A tryptophan on one helix of the target, a VapC family toxin of a type II toxin-antitoxin system from Paracoccaceae, marks a binding site where nonpolar side chains mix with arginines and lysines.

Target sequence: MRILVDTQALLWWLMDSERLGAKARRIFVSDEPVVSPVVLWEIAIKASLGKLSADVSEVSRVIAEQGLERLGISDRHMTSLQALPFHHRDPFDRMLIAQSEAEAMPLLTSDAKIARYGIAILDSTQ

Starting minibinder, 66 residues: RKLTKEELRDALERNPDAAIYLLAQGELDLATVLGAYFVAFESDDDDEDDEEAVDKLFDKYFPDFQ

Here is the predicted structure of the unmutated complex.
């Protein structure tokens, strides 16, 4: 099953963090985790501002090494984003929600507020 | 005419998705600068060092804008 992962879930997986729940770890091992360009983009921005200690080149290398699927940004994703209500304003999250909807993929996240959009959510802390 | 840094920041405050639209268009440098302004603005506990860091990123990617 293809499952879209948010930035925090990906980082927890790569850092072997105990914050990532056991069910979420099985997703990375046994399902088909999908990484959006907005995830790497968020990491790059936060690293450039000193808010995150991560190397985008290293993250990208490990994604490829582990065979994680990379998702592009398609016109369907942008159409979904345009129609998405503003329940919150984070563009990284909003794009992931739009991609989750357009691709019919559950989103792996720890942010319960995303449930308001009506997409399928998997809790990254479980 | 060229947009000022302040006009770009104001545009992002009005439409946080602007950076994603630019990313989808392949305007990576501009999308990154706008995304950085969003991150800095949402970190309202941070001092002006974040805004300075974003301004340095802007100058790096758009040296001709000055």
């Amino acid at each position: 099953m293809r499952i879209l992962v948010d930035t925090q879930a990906l980082l927890w997986w790569l850092m072997d963090s105990e914050r990532l729940g056991a069910k979420a770890r099985r997703i990375f091992v046994s399902d088909e985790p999908v990484v959006s360009p907005v995830v790497l983009w968020e990491i790059a921005i936060k690293a450039s501002l000193g808010k995150l200690s991560a190397d985008v080149s290293e993250v990208s290398r490990v994604i490829a090494e582990q065979g994680l699927e990379r998702l592009g940004i398609s016109d369907r994703h942008m159409t979904s984003l345009q129609a998405l209500p503003f329940h919150h304003r984070d563009p990284f999250d909003r794009m992931l929600i739009a991609q989750s909807e357009a691709e019919a993929m559950p989103l792996l996240t720890s942010d319960a507020k995303i449930a308001r959009y009506g997409i399928a959510i998997l809790d990254s802390t479980q | 005419r060229k947009l000022t840094k302040e006009e770009l920041r104001d545009a992002l405050e009005r439409n946080p998705d602007a950076a994603i639209y630019l990313l989808a268009q392949g305007e990576l440098d501009l999308a990154t600068v706008l995304g950085a302004y969003f991150v800095a603005f949402e970190s309202d506990d941070d001092d002006e060092d974040d805004e300075e860091a974003v301004d340095k990123l802007f100058d790096k990617y758009f040296p001709d804008f000055q």

All structures and shifts in binding described here are computed rather than measured. Each design alters the parent sequence, meaning the best binder so far.

## Design 1

How does E13->D/R14->D/I20->F/A53->L fare?

Predicted binding is weaker, so the parent sequence stays. Binder I20, on helix 2, nestles among target W41, M78, L81, P91 and M95, where phenylalanine may be too bulky. With four changes and no reliable model of the complex, that remains an inference.

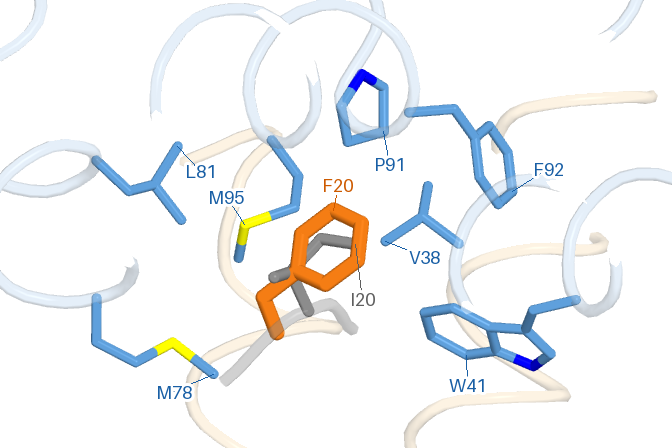
I20->F beside target W41, M78 and P91, with the old side chain gray, the new one orange and target residues blue. Throughout, dashed lines are the polar contacts of just the one model drawn; only those that persist from model to model count as bonds in the text.

## Design 2

What follows from A19->E/F38->R?

The pair is predicted to be deleterious and is dropped. Binder A19 rests against target W41, and binder F38 against target D90, P91 and F92. The variant cannot be placed with confidence, but burying charges on these largely nonpolar surfaces is plausibly costly.

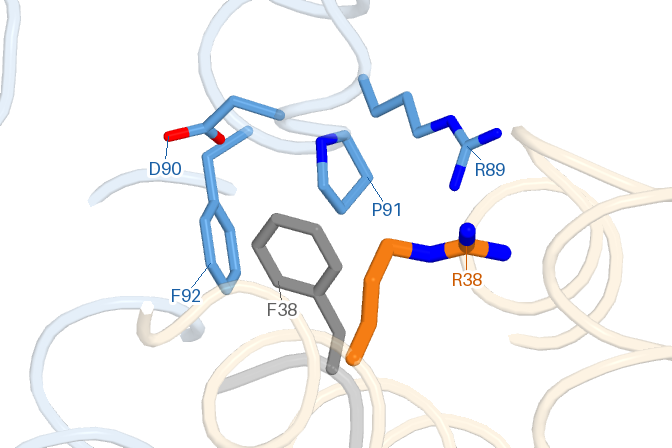
F38->R beside target R89, D90, P91 and F92.

## Design 3

What does K5->L/P16->G/D17->G/T32->A do?

It is predicted to destabilize the complex and is discarded. In the parent sequence, P16 meets target F86 and R89, D17 forms a salt bridge with target R94, and T32 hydrogen-bonds to target W41. No dependable structure emerges, though the changes remove those side chains and the glycines may loosen helix 2.

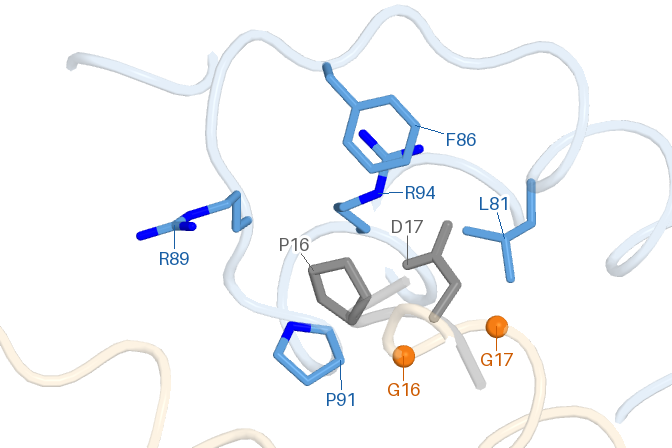
P16->G/D17->G near target F86, R89 and R94.

## Design 4

Does G35->A/A36->M/V39->L/Q66->D help or hurt?

Predicted binding weakens, and none of the changes is kept. On helix 3, binder A36 and V39 both touch target L49, while binder G35 grazes target W41 and I45. Enlarging all three may crowd this face, although the variant's placement is uncertain.

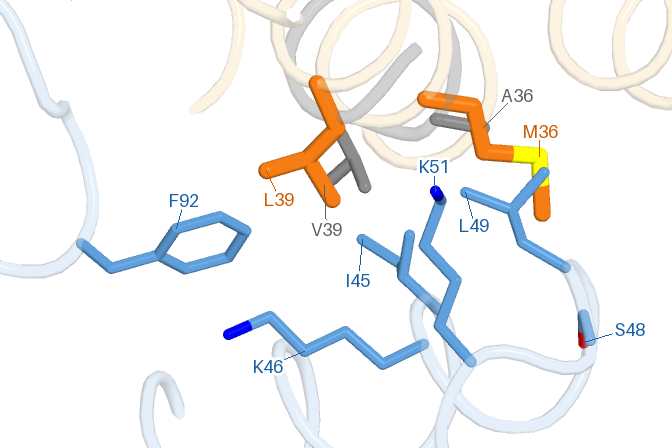
A36->M/V39->L near target I45, L49 and F92.

## Design 5

What comes of R14->E/I20->V/F38->W/A53->K?

Predicted binding is stronger, and this becomes the parent sequence. Binder V20 keeps the isoleucine's contacts except target M78, and binder W38 lays a broader ring on target D90, P91 and F92. On helix 4, binder K53 adds a hydrogen bond to the backbone of target L49. Any of these could contribute.

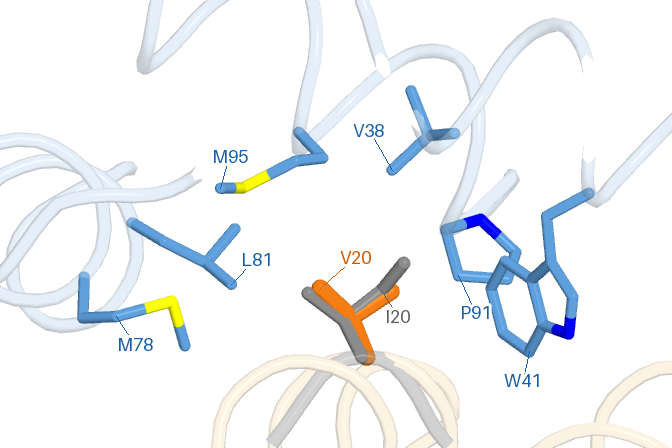
I20->V among target W41, L81, P91 and M95.

## Design 6

How does W38->F/F41->V/E42->M/K53->A compare?

It is predicted to be deleterious, leaving the parent sequence in place. Binder A53 loses the hydrogen bond to target L49 and only brushes that residue, while binder F38 trades contact with target F92 for R89. Both reversions are suspects, though the other two changes cannot be excluded.

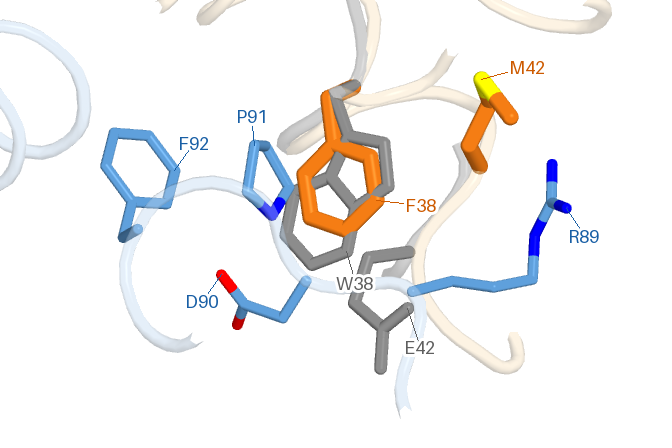
W38->F/E42->M beside target R89, D90, P91 and F92.

## Design 7

What is the effect of N15->F/D17->V?

Predicted binding is far weaker, and the pair is rejected. Valine cannot replace binder D17's salt bridge to target R94, a likely cost. The new phenylalanine, in a loop near target F86, might also interfere, but there is no trustworthy model to check.

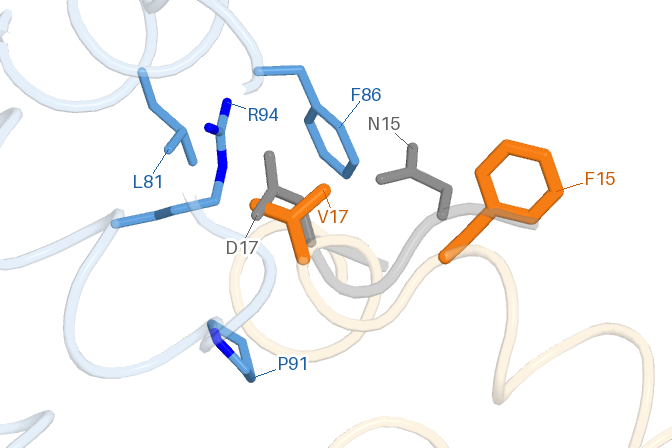
N15->F/D17->V near target L81, F86 and R94.

## Design 8

Where does T4->S/V20->I/A31->I/W38->F lead?

It is predicted to destabilize the complex greatly and is set aside. No clear binding arrangement emerges. Binder I20 and F38 both fit in the starting design, so suspicion falls on binder position 31, where alanine lies against target W41 and isoleucine may lack room.

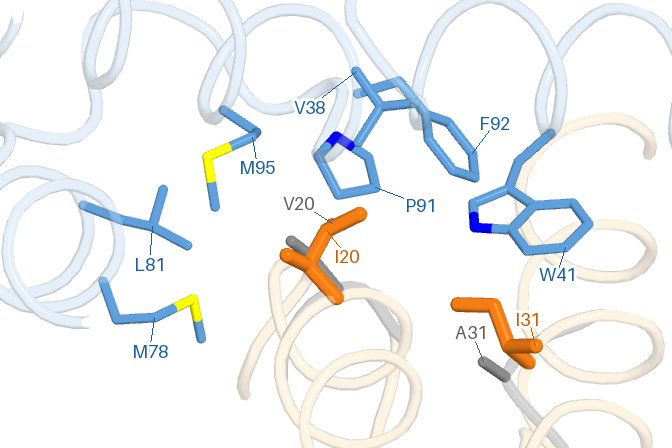
V20->I/A31->I near target W41, M78 and M95.

## Design 9

What happens with L8->M/L28->I/D29->K/V54->A?

The set is predicted to be beneficial and is carried forward. Binder A54 only skims target L49, as valine does, and the other three new residues make no lasting target contact. Binder V39 even loses its packing on target I45 and K46, so the contacts do not explain the gain.

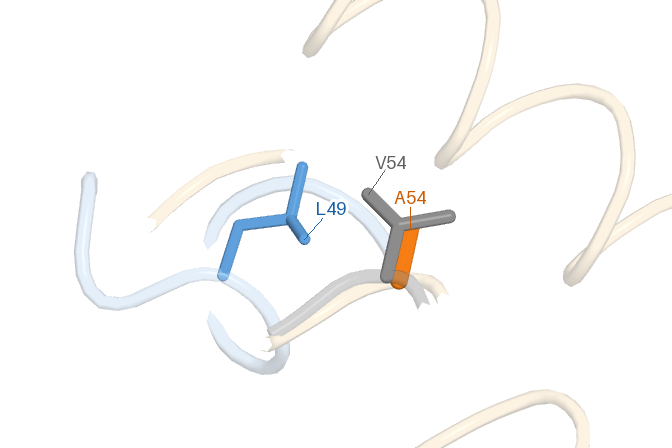
V54->A beside target L49.

## Design 10

How does the complex respond to D17->I/Y21->D?

Predicted binding is much weaker, so the parent sequence stands. The pair removes the acid that meets target R94 and puts a charge where binder Y21 covers target M78 and L81. Either mismatch could be responsible, and the variant has no reliable placement.

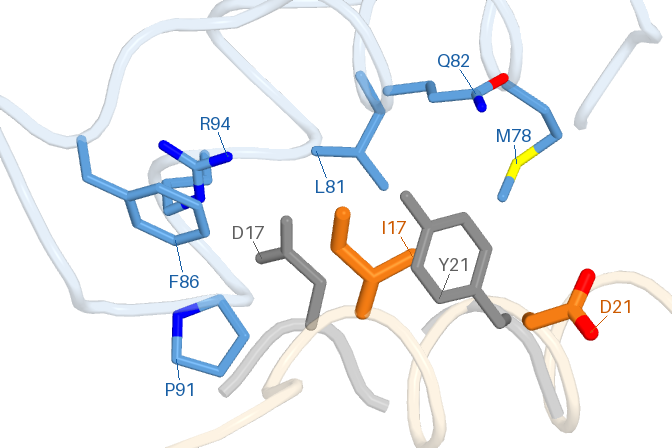
D17->I/Y21->D laid onto the parent sequence's pose, near target M78, L81 and R94.

## Design 11

What about D17->E/A36->I?

This pair is predicted to be strongly deleterious and is not kept. Glutamate preserves the charge facing target R94, but its extra length may spoil the salt bridge. Alternatively, isoleucine may crowd target L49. The model is too uncertain to separate these ideas.

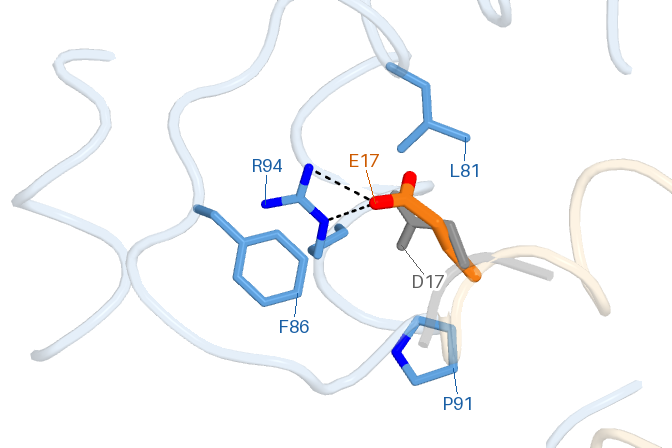
D17->E near target L81, F86 and R94.

## Design 12

Which way does L22->Y/T32->I/V39->I move the prediction?

It is predicted to stabilize the complex and becomes the parent sequence. Binder I32 gives up threonine's hydrogen bond to target W41 and lies against target I45, while the backbone of binder A31 now bonds to that tryptophan. Binder I39 keeps target L49 and F92 and exchanges K51 for K46. Fuller nonpolar packing may be the reason, though binder Y22, outside the interface, could matter too.

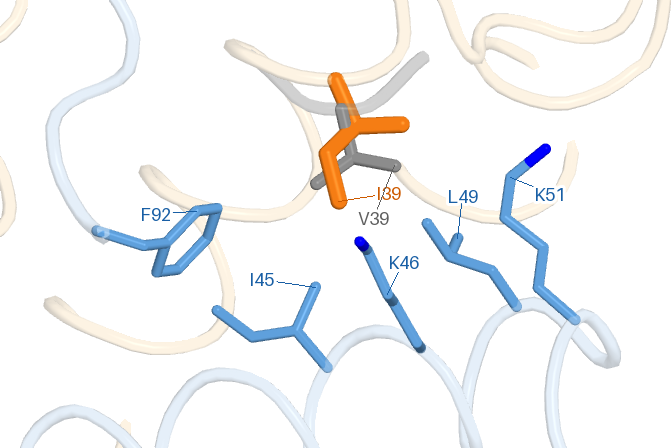
V39->I among target I45, K46, L49, K51 and F92.

## Design 13

What results from E7->D/L12->V?

Predicted binding strengthens, and both helix 1 changes are kept. Binder V12 makes a backbone hydrogen bond with target R89, and binder W38 now touches that arginine and bonds to its backbone. Binder D7 has no steady partner on the target. A subtle repositioning may explain the gain.

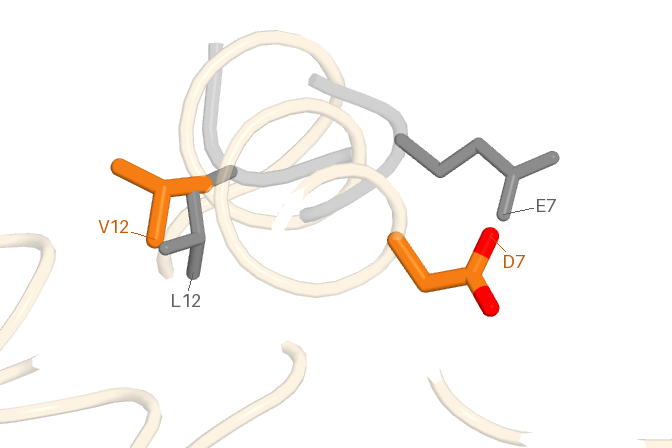
E7->D/L12->V, with no target residue near enough to draw.

## Design 14

How does I32->T/W38->Y/K53->E/L57->A turn out?

Far weaker predicted binding rules it out. Binder Y38 and E53 lack their predecessors' hydrogen bonds to the backbones of target R89 and L49, and binder A57 no longer reaches target S48. Binder T32 regains its bond to target W41, but binder A31 loses its own. These losses probably add up.

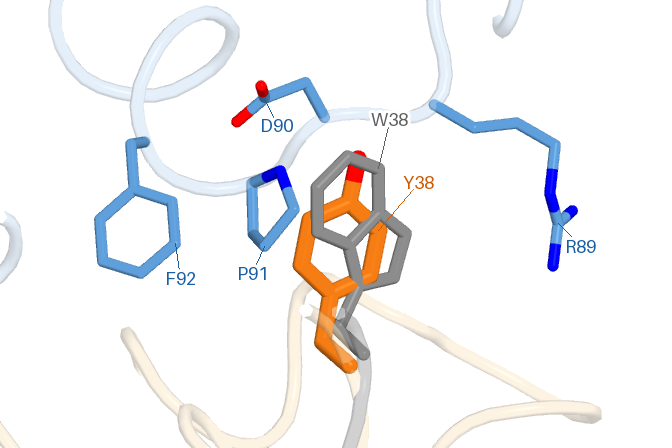
W38->Y beside target R89, D90, P91 and F92.

## Design 15

What does A18->T do alone?

It is predicted to be beneficial and joins the parent sequence. Neither side chain at this helix 2 position touches the target consistently, so the contacts offer no explanation.

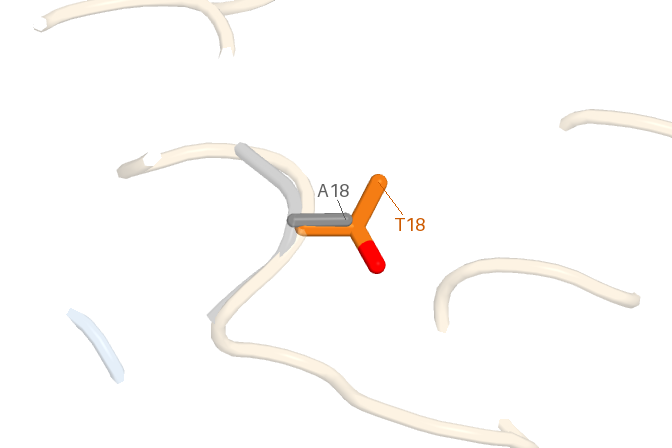
A18->T, with no target residue close enough to show.

## Design 16

What is the outcome of A24->Y/A36->W?

The pair is predicted to destabilize the complex severely and is dropped. Binder Y24 adds a hydrogen bond to target D75, and binder W36 one to target S48. However, binder V12 and W38 lose their bonds to target R89, and binder I32 leaves target I45. The large rings may wedge the binder out of position.

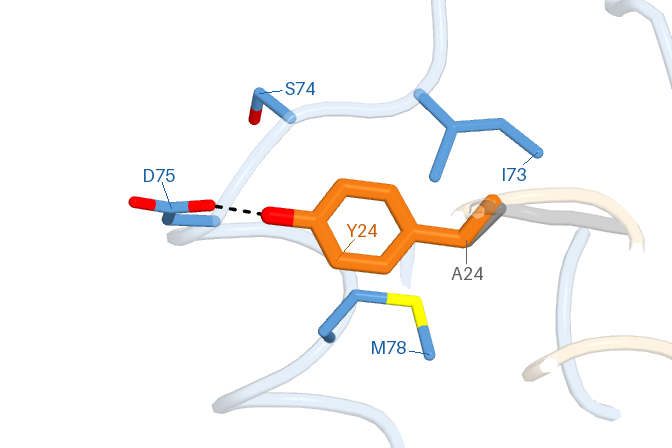
A24->Y beside target I73, S74, D75 and M78.

## Design 17

How does D46->A/Y61->L perform?

Predicted binding is stronger, and both changes are adopted. Binder A46, in a loop, just grazes target K51, and binder L61 makes no steady contact. Nearby, binder D45 gains a salt bridge to target K46, and binder I39 reaches target I45. Removing one acid may let this acidic loop settle more favorably.

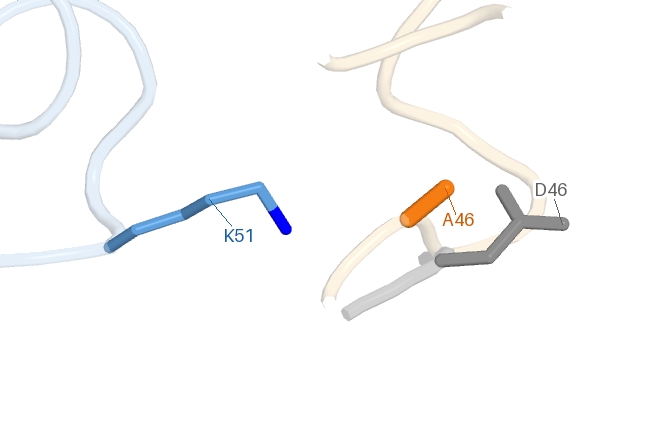
D46->A beside target K51.

## What the target favors

Design 17 is the best overall, with far stronger predicted binding than the start and a confidently modelled interface.

Final sequence: RKLTKEDMRDAVEENPDTAVYYLAQGEIKLAIVLGAYWIAFESDDADEDDEEKADKLFDKLFPDFQ

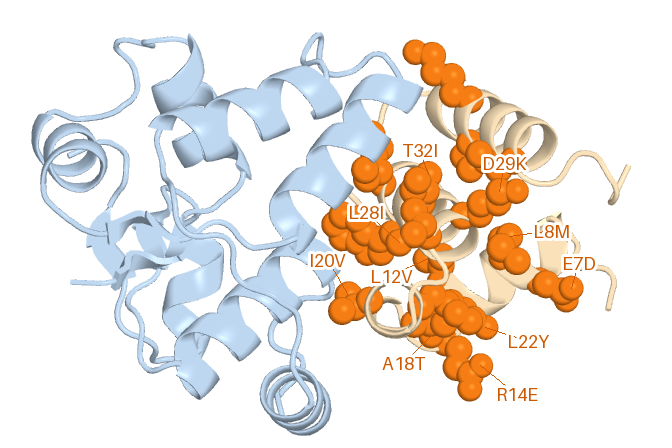
The final complex, with the target pale blue, the binder pale orange and side chains that differ from the start as orange spheres.

The predictions favor a compact nonpolar center: binder A19, V20, L23 and A31 around target W41, binder Y21 and A24 on target M78, and binder I32, A36 and I39 along target I45 and L49. They also favor side chains that both pack and hydrogen-bond to the target's backbone, as binder W38 does at R89 and binder K53 does at L49.

At the rim, the models pair binder acids with target bases: D17 with R94, E42 with R89, D44 with K113, D45 with K46, and D47 and D50 with K51.

The predictions argue against replacing binder D17, adding charge on the nonpolar patch, or enlarging binder alanines 24, 31 and 36. Because those changes always come with others, each warning is a trend rather than an isolated effect.